Designing a minibinder for Thermococcus kodakarensis TK1120

The target is TK1120, a UPF0127 protein from Thermococcus kodakarensis. Its site is a largely hydrophobic surface formed by helical segments and neighboring loops.

Target sequence: MIINETKGKAWHGKVKLADTFLKRFRGLMLVKNVNHALVFVLPAETRANASIHMFFMLSDIDVIWLDSSRRVVDFKTAKKWRLYTPKKAAQYIIEGPVGLIRTLEVEEGDLISWTPTEEREKAVPVKSLIPGKINLNGSKNSIAMVESVKEVKANEV

The binder is a three-helix protein of 83 residues, starting as: NDAEENAELRELVAELKRDAAARAPDLTLEELEERLGAFEEYLGMNRAAHERSDDKEQYAILIEFFEEFIEATRELIARRRRQ

Computed backbone of the complex, before any changes:
Amino acid sequence: MIINETKGKAWHGKVKLADTFLKRFRGLMLVKNVNHALVFVLPAETRANASIHMFFMLSDIDVIWLDSSRRVVDFKTAKKWRLYTPKKAAQYIIEGPVGLIRTLEVEEGDLISWTPTEEREKAVPVKSLIPGKINLNGSKNSIAMVESVKEVKANEV
Amino acid sequence: NDAEENAELRELVAELKRDAAARAPDLTLEELEERLGAFEEYLGMNRAAHERSDDKEQYAILIEFFEEFIEATRELIARRRRQ
């Protein structure tokens, strides 16, 4: 579930995390029916490395860029086969089905939060996921930054 | 960064190559040229990120993929222009 805390609006679909280089590069590529949101956590607030690619996408998607305080700095419906760089530095990126922005009534400065749908234990062989303990504000993972290109050469700070 | 993730990335890249080859006949020359421009830009971004990343091998896999993909796209454009 994703919540616009500023507007009191919710989007009730599944939320997954892109927590590896592979997951971030793949993103939603070759997905015929986008029915979940994917949250990227960058290791630092950055502009160039918060860029996304739309290569090999089968549909357009909605994209929301958030700063380190989870405030919206940019958003748009991204078209297939293009590159997008946010207007301002971001630390989180939300990708989801077209309509996500409208359902949440997203505007710049809005405060966004999310609850990952699930992470099951491995102990149940067929379908268990361990519930995620990822702190959405404190989780740091550099892979999305690496795929998004550094424009600012932000190897400091 | 482990050998399993690199193998999966190479498998993904192989799948993307097959998808591109299957779709290429349906693209116009203008579409191919627009995509080539975007691929070249993304390659440049990945080269810059590679220099500063701890994920050296994964970036190398992507850079190799896009270098090959760009070359193949350029060759296809050149062939269609000669027709």
């Amino acid at each position: 579930m994703i919540i616009n805390e500023t507007k009191g609006k919710a989007w009730h679909g599944k939320v997954k995390l892109a927590d590896t280089f592979l997951k971030r590069f793949r993103g939603l590529m070759l997905v015929k029916n986008v029915n979940h949101a994917l949250v990227f956590v960058l290791p630092a607030e950055t502009r160039a490395n918060a860029s996304i690619h739309m290569f090999f996408m089968l549909s357009d998607i909605d994209v929301i860029w958030l700063d380190s305080s989870r405030r919206v700095v940019d958003f748009k419906t991204a078209k297939k086969w293009r590159l997008y760089t946010p207007k301002k530095a971001a630390q989180y990126i939300i990708e989801g089905p077209v309509g996500l922005i409208r359902t949440l009534e997203v505007e710049e400065g809005d405060l966004i939060s999310w609850t990952p749908t699930e992470e099951r234990e491995k102990a149940v062989p067929v379908k268990s996921l361990i519930p995620g303990k990822i702190n959405l504000n404190g989780s740091k993972n550099s892979i999305a930054m690496v795929e998004s290109v550094k424009e600012v050469k932000a190897n400091e700070v | 960064n482990d050998a399993e993730e690199n193998a999966e990335l190479r498998e993904l890249v192989a799948e993307l190559k097959r998808d591109a080859a299957a779709r290429a006949p349906d693209l116009t020359l203008e579409e191919l040229e627009e995509r080539l421009g975007a691929f070249e830009e993304y390659l440049g971004m990945n080269r810059a990120a590679h220099e500063r990343s701890d994920d050296k091998e994964q970036y190398a896999i992507l850079i190799e993929f896009f270098e090959e993909f760009i070359e193949a796209t350029r060759e296809l454009i050149a062939r269609r222009r000669r027709q």

Binder helices 1 and 3 lie against target F21, F25 and F56, while helix 2 meets target F55, W81 and L83. All structures here are predicted, and every binding outcome is computed from them rather than measured. Each mutant is made from and compared with the parent sequence, meaning the best design so far.

Q: What do A49G and R52Y, both in binder helix 2, do together?

A: They are predicted to be neutral, and the parent sequence stays. Neither alanine nor glycine at 49 has a steady target contact, and tyrosine at 52 gives up only the arginine's faint touch on target K153. The pose shifts, with binder D2 forming a salt bridge to that lysine.

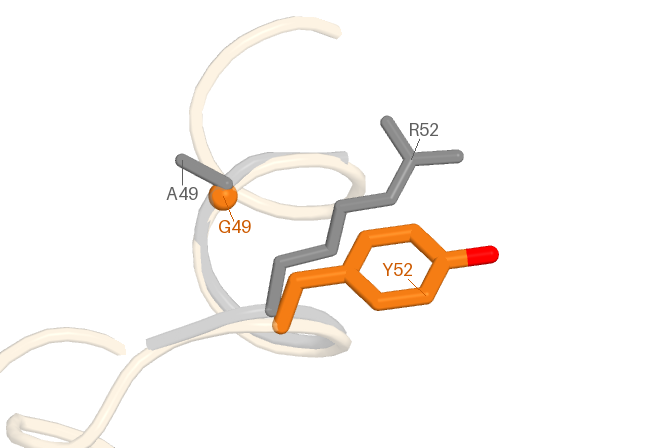
R52Y and A49G, with the old binder laid onto the new pose, show old side chains in gray and new ones in orange, while target residues, otherwise blue, are too distant to draw. In every panel, a dashed line is a polar contact in that particular model; only those that persist from model to model count as bonds in the text.

Q: What if R52Y is paired with E15K in helix 1?

A: Predicted affinity is higher, and both edits enter the parent sequence. Lysine at 15 rests against target L30 as glutamate did, position 52 loses its slight contact with target K153, and the pose shifts. The earlier neutral pair hints that the charge reversal at 15 matters, but neither edit is isolated and the contacts offer no clear explanation.

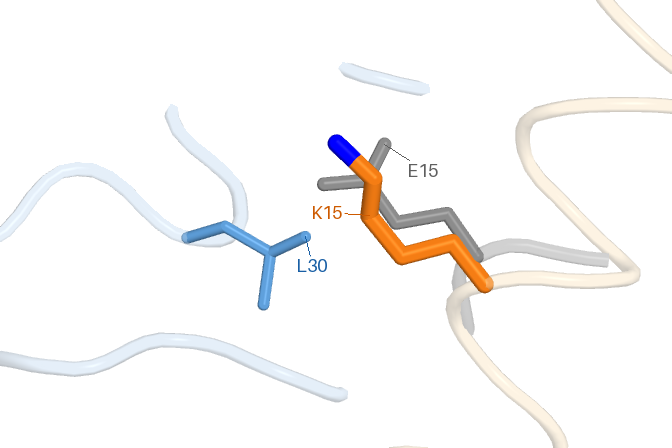
E15K is shown beside target L30.

Q: How does A38P, in helix 2, fare?

A: It is computed to be probably unfavorable and is not kept. Proline meets target F55 just as alanine did. Elsewhere, binder L9 loses target F21, L22 and F25, although binder L12, D19 and F39 gain contacts. Proline constrains the backbone, so the cost may come from how this particular sequence settles on the site.

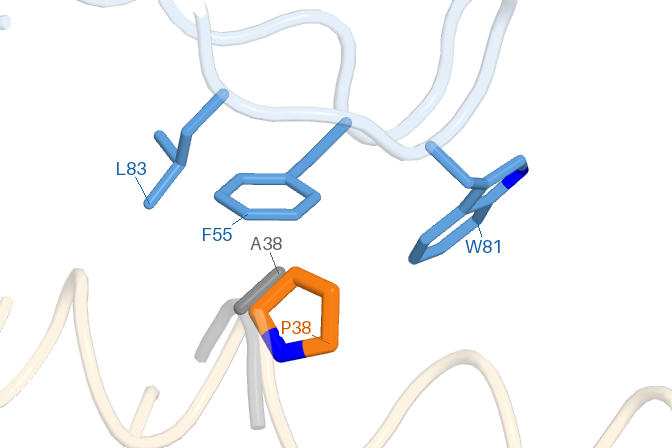
A38P appears with target F55, W81 and L83.

Q: What happens with L16I in helix 1?

A: This mutant is predicted to bind more weakly, so leucine stays. Leucine reaches target F25, M29, L30 and F56, whereas isoleucine keeps only M29 and F56. The side chains are equal in size, but isoleucine branches nearer the backbone and probably fills this hydrophobic hollow less well. A salt bridge from binder E51 to target K153 in the shifted pose does not make up the loss.

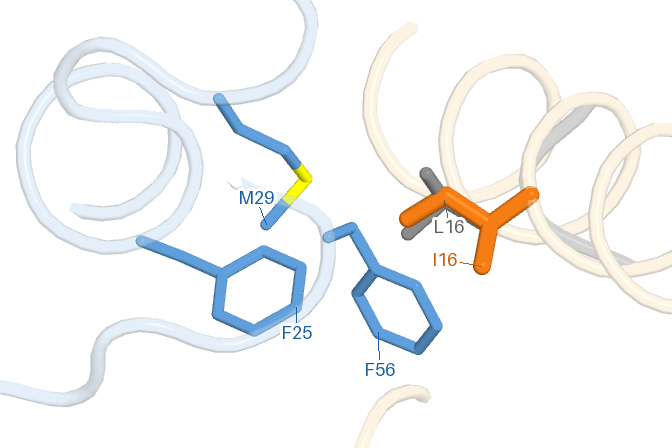
L16I is drawn with target F25, M29 and F56, the old binder laid onto the new pose.

Q: What comes of combining A38P with A48V, also in helix 2?

A: Predicted affinity is about the same, and neither edit is carried forward. Position 38 still touches target F55, and position 48 has no steady partner before or after. The binder's N-terminal end gains hydrogen bonds to target S128, while binder L9 loses target F21 and binder F66 loses target F55. These changes may offset each other.

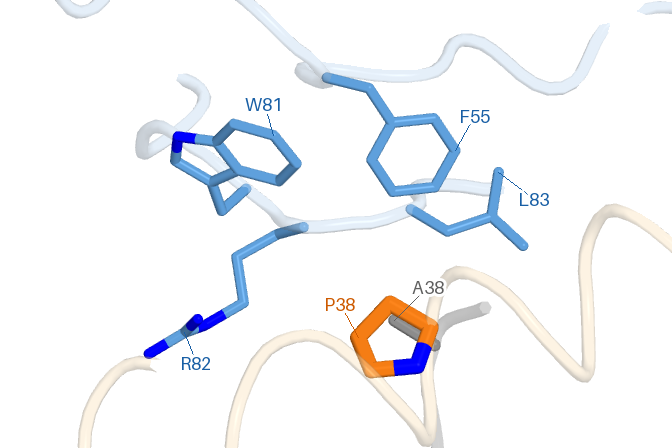
A38P is shown among target F55, W81, R82 and L83.

Q: What is the effect of F69L in helix 3?

A: The edit is expected to help, and it joins E15K and R52Y in the parent sequence. Leucine keeps the phenylalanine's contact with target F56, and binder A20 now reaches that ring too. A smaller hydrophobic side chain plausibly lets target F56 nestle more closely between helices 1 and 3.

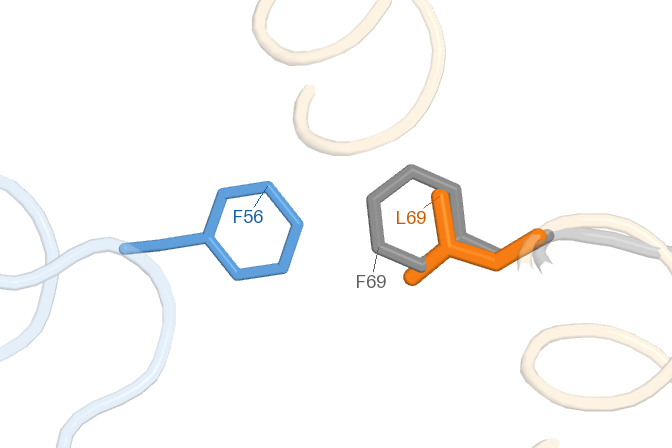
F69L is shown at target F56, with the old binder overlaid on the new pose.

Q: How do D19I in helix 1 and A49G in helix 2 perform?

A: The pair is computed to be neutral and is left behind. Aspartate at 19 only grazes target L30 and F56, while isoleucine lies fully against them. Position 49 still lacks a steady contact, and the shifted pose brings binder Y42 to target F25. The added hydrophobic contact looks suitable but yields no net predicted gain.

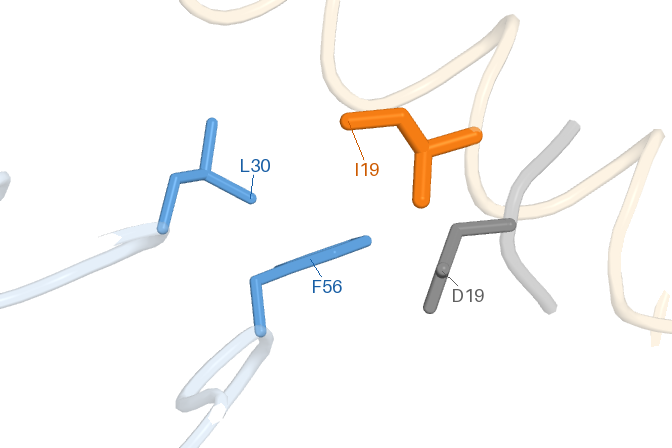
D19I appears next to target L30 and F56.

Q: What about A38L in helix 2 with K56Y in helix 3?

A: They are expected to make little difference, so the parent sequence stands. Leucine keeps the alanine's contacts with target F55 and L83 and extends to R82. Binder position 56 has no steady partner as either residue. Position 38 apparently has room for a larger side chain, without an evident reward for filling it.

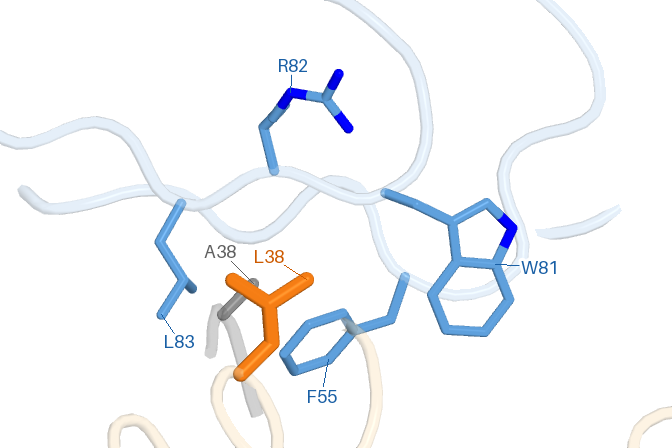
A38L is drawn with target F55, W81, R82 and L83.

Q: What follows from E51D in helix 2 and F66I in helix 3?

A: Together they are predicted to be deleterious, and both are dropped. Binder F66 spans target F25 and F55, but isoleucine holds neither. Position 51 has no steady contact either way, so the missing ring is the likelier cause, though it is not tested alone. New contacts elsewhere, including hydrogen bonds from binder Y52 to target N135, do not compensate.

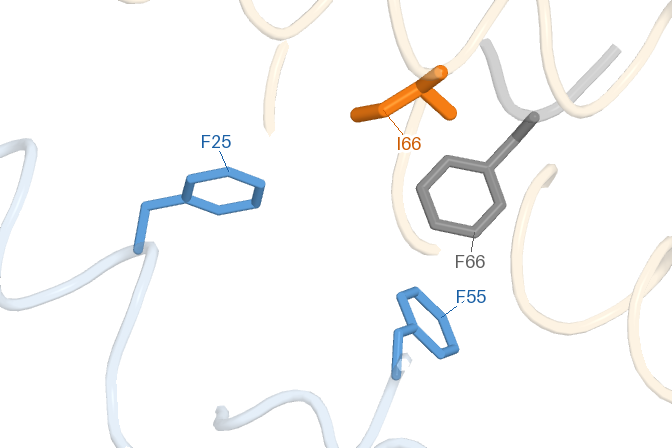
F66I is shown with target F25 and F55.

Q: How does the binder respond to F39L and Y52R in helix 2?

A: Predicted affinity hardly moves, and the parent sequence keeps F39 and Y52. Leucine at 39 retains target F55 but loses W81. Arginine at 52 trades the tyrosine's contact with target K150 for a hydrogen bond to target N49. Either the ring at 39 is dispensable or the two edits balance out.

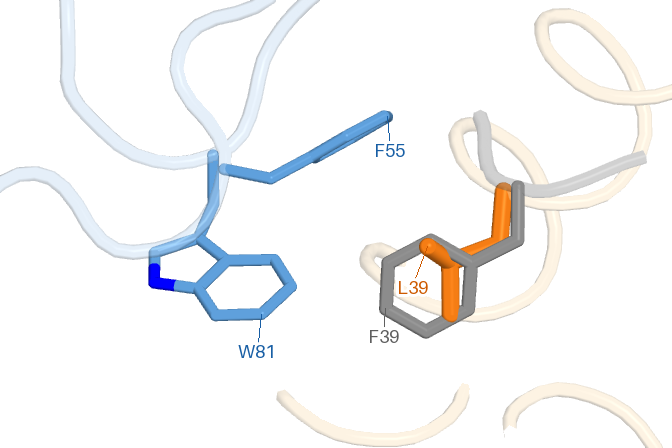
F39L appears beside target F55 and W81.

Q: What does A38P do alone, now that the parent sequence carries F69L?

A: It is predicted to be slightly beneficial and is carried forward. Alanine touches target F55 and L83, and proline only F55. As the pose shifts, binder M45 picks up target L83, while binder A20 loses target F56. These exchanges do not clearly explain the gain. Since the same edit was probably unfavorable before F69L, its effect seems to depend on the surrounding sequence.

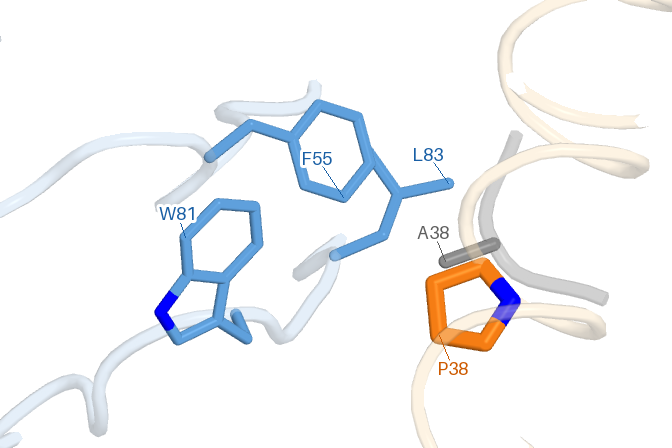
A38P is drawn alongside target F55, W81 and L83.

Q: What results from R23E in helix 1 and Q58A in helix 3?

A: The mutant is predicted to bind about as tightly as the parent sequence, which stays. Position 23 swaps a glancing contact with target L58 for one with target W81, and the pose shifts. Alanine at binder position 58 still touches target F21, suggesting that the glutamine's length and amide are not essential there.

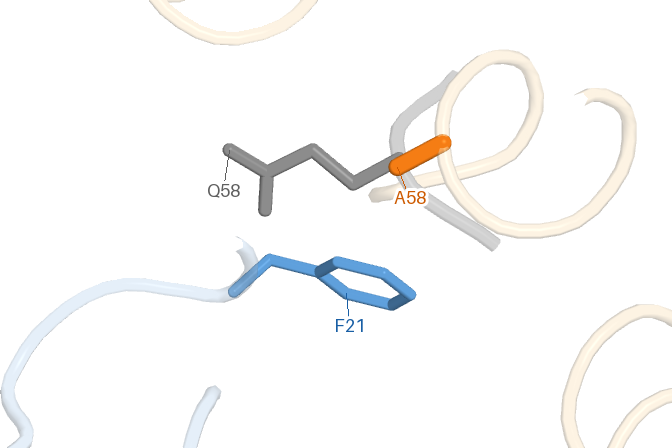
Q58A is shown next to target F21.

Q: How does A48V in helix 2 fare by itself?

A: It is predicted to be neutral and is not adopted. Valine brushes target V152, where alanine had no steady contact. In the shifted pose, the start of helix 1 gains target P131 and G132, but binder E8 leaves target L22 and binder M45 leaves target L83, perhaps an even trade.

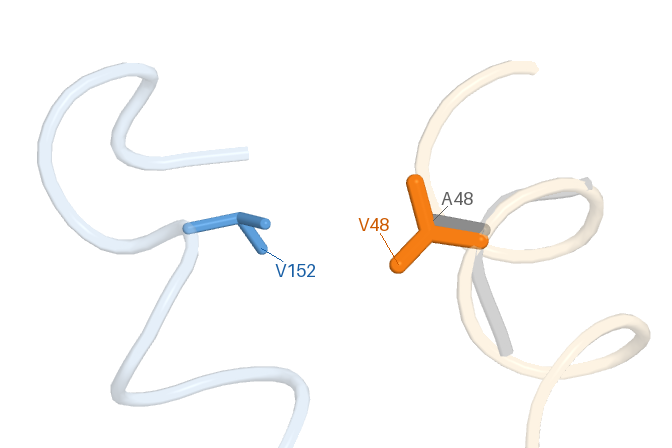
A48V appears with target V152, the old binder laid onto the new pose.

Q: What do R35Y in helix 2 and Q58M in helix 3 bring?

A: This pair is expected to hurt, so neither is kept. Tyrosine maintains the arginine's contact with target W81, and methionine the glutamine's with target F21. Farther away, binder L69 loses target F56 as binder D19 gains it. Replacing a nonpolar neighbor of that ring with a charged one might be costly, but the result cannot be assigned to either edit.

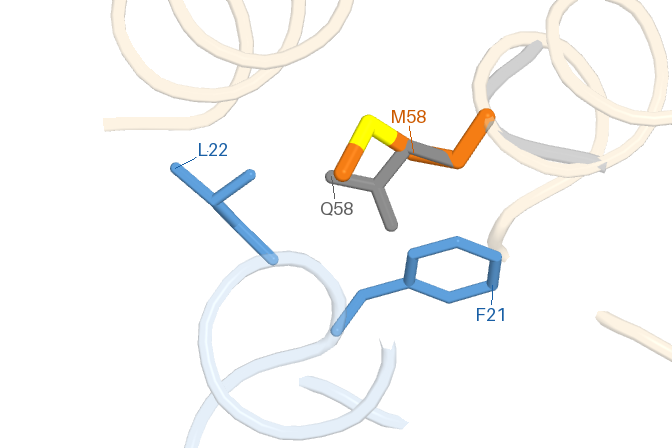
Q58M is drawn with target F21 and L22, the old binder overlaid on the new pose.

Q: What is the effect of L9W in helix 1?

A: Predicted affinity is lower, and leucine is retained. Tryptophan meets the same target residues, F21, L22 and F25, but the pose shifts. Binder M45 loses target L83, while binder P38 and Y42 find new partners. The bulky indole probably pushes the binder out of a fit that leucine allows.

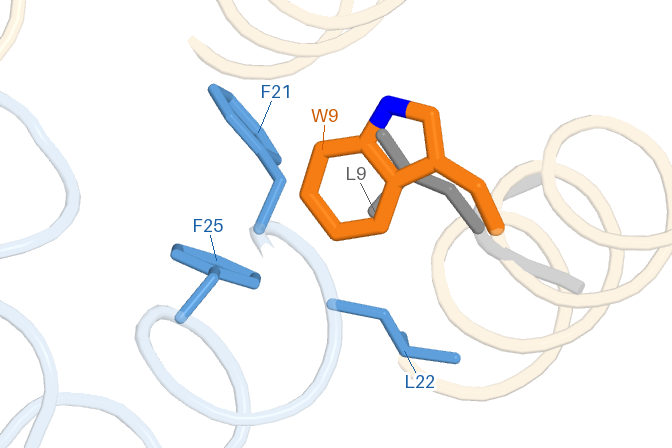
L9W is shown with target F21, L22 and F25, the old binder laid onto the new pose.

The best design overall carries E15K, A38P, R52Y and F69L. It has a confidently modelled interface and is predicted to bind far more tightly than the start.

Final sequence: NDAEENAELRELVAKLKRDAAARAPDLTLEELEERLGPFEEYLGMNRAAHEYSDDKEQYAILIEFFEELIEATRELIARRRRQ

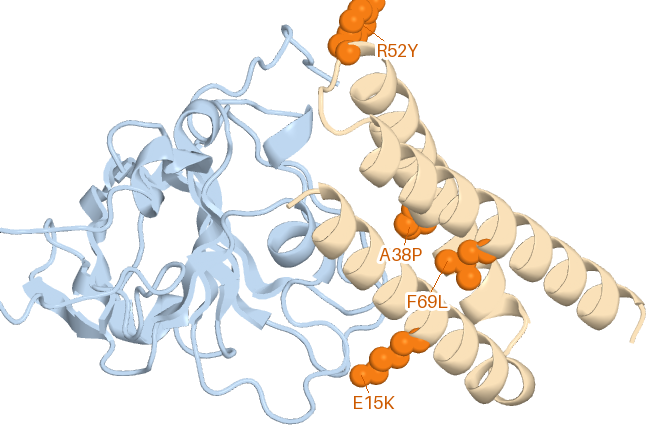
The whole final complex shows the target in pale blue and the binder in pale orange, with side chains that differ from the start as orange spheres.

For this target, the predictions favor hydrophobic side chains matched closely in shape to the site. Binder L9, L12, L16 and L62 cover the target region around F21 and F25. Binder F66 and Y42 link target F25 to F55, and binder F65 and L69 meet target F56. Along helix 2, R35 and F39 contact target W81, E41 and M45 contact target L83, and E34 forms a salt bridge with target R82. Several of these positions are never varied, so their importance rests on the model alone.

The clearest predicted preferences are for leucine: over tryptophan at 9, over isoleucine at 16 and over phenylalanine at 69. Position 66 probably needs the reach of its aromatic ring. K15 and Y52 are favored as a pair, and P38 only slightly, with L69 present. Edits at binder positions 19, 23, 48 and 49 show little benefit in the mutants tried. The predictions argue against combining R35Y with Q58M, against adding bulk or changing branching where a leucine already fits, and against assuming that extra contacts alone improve a design.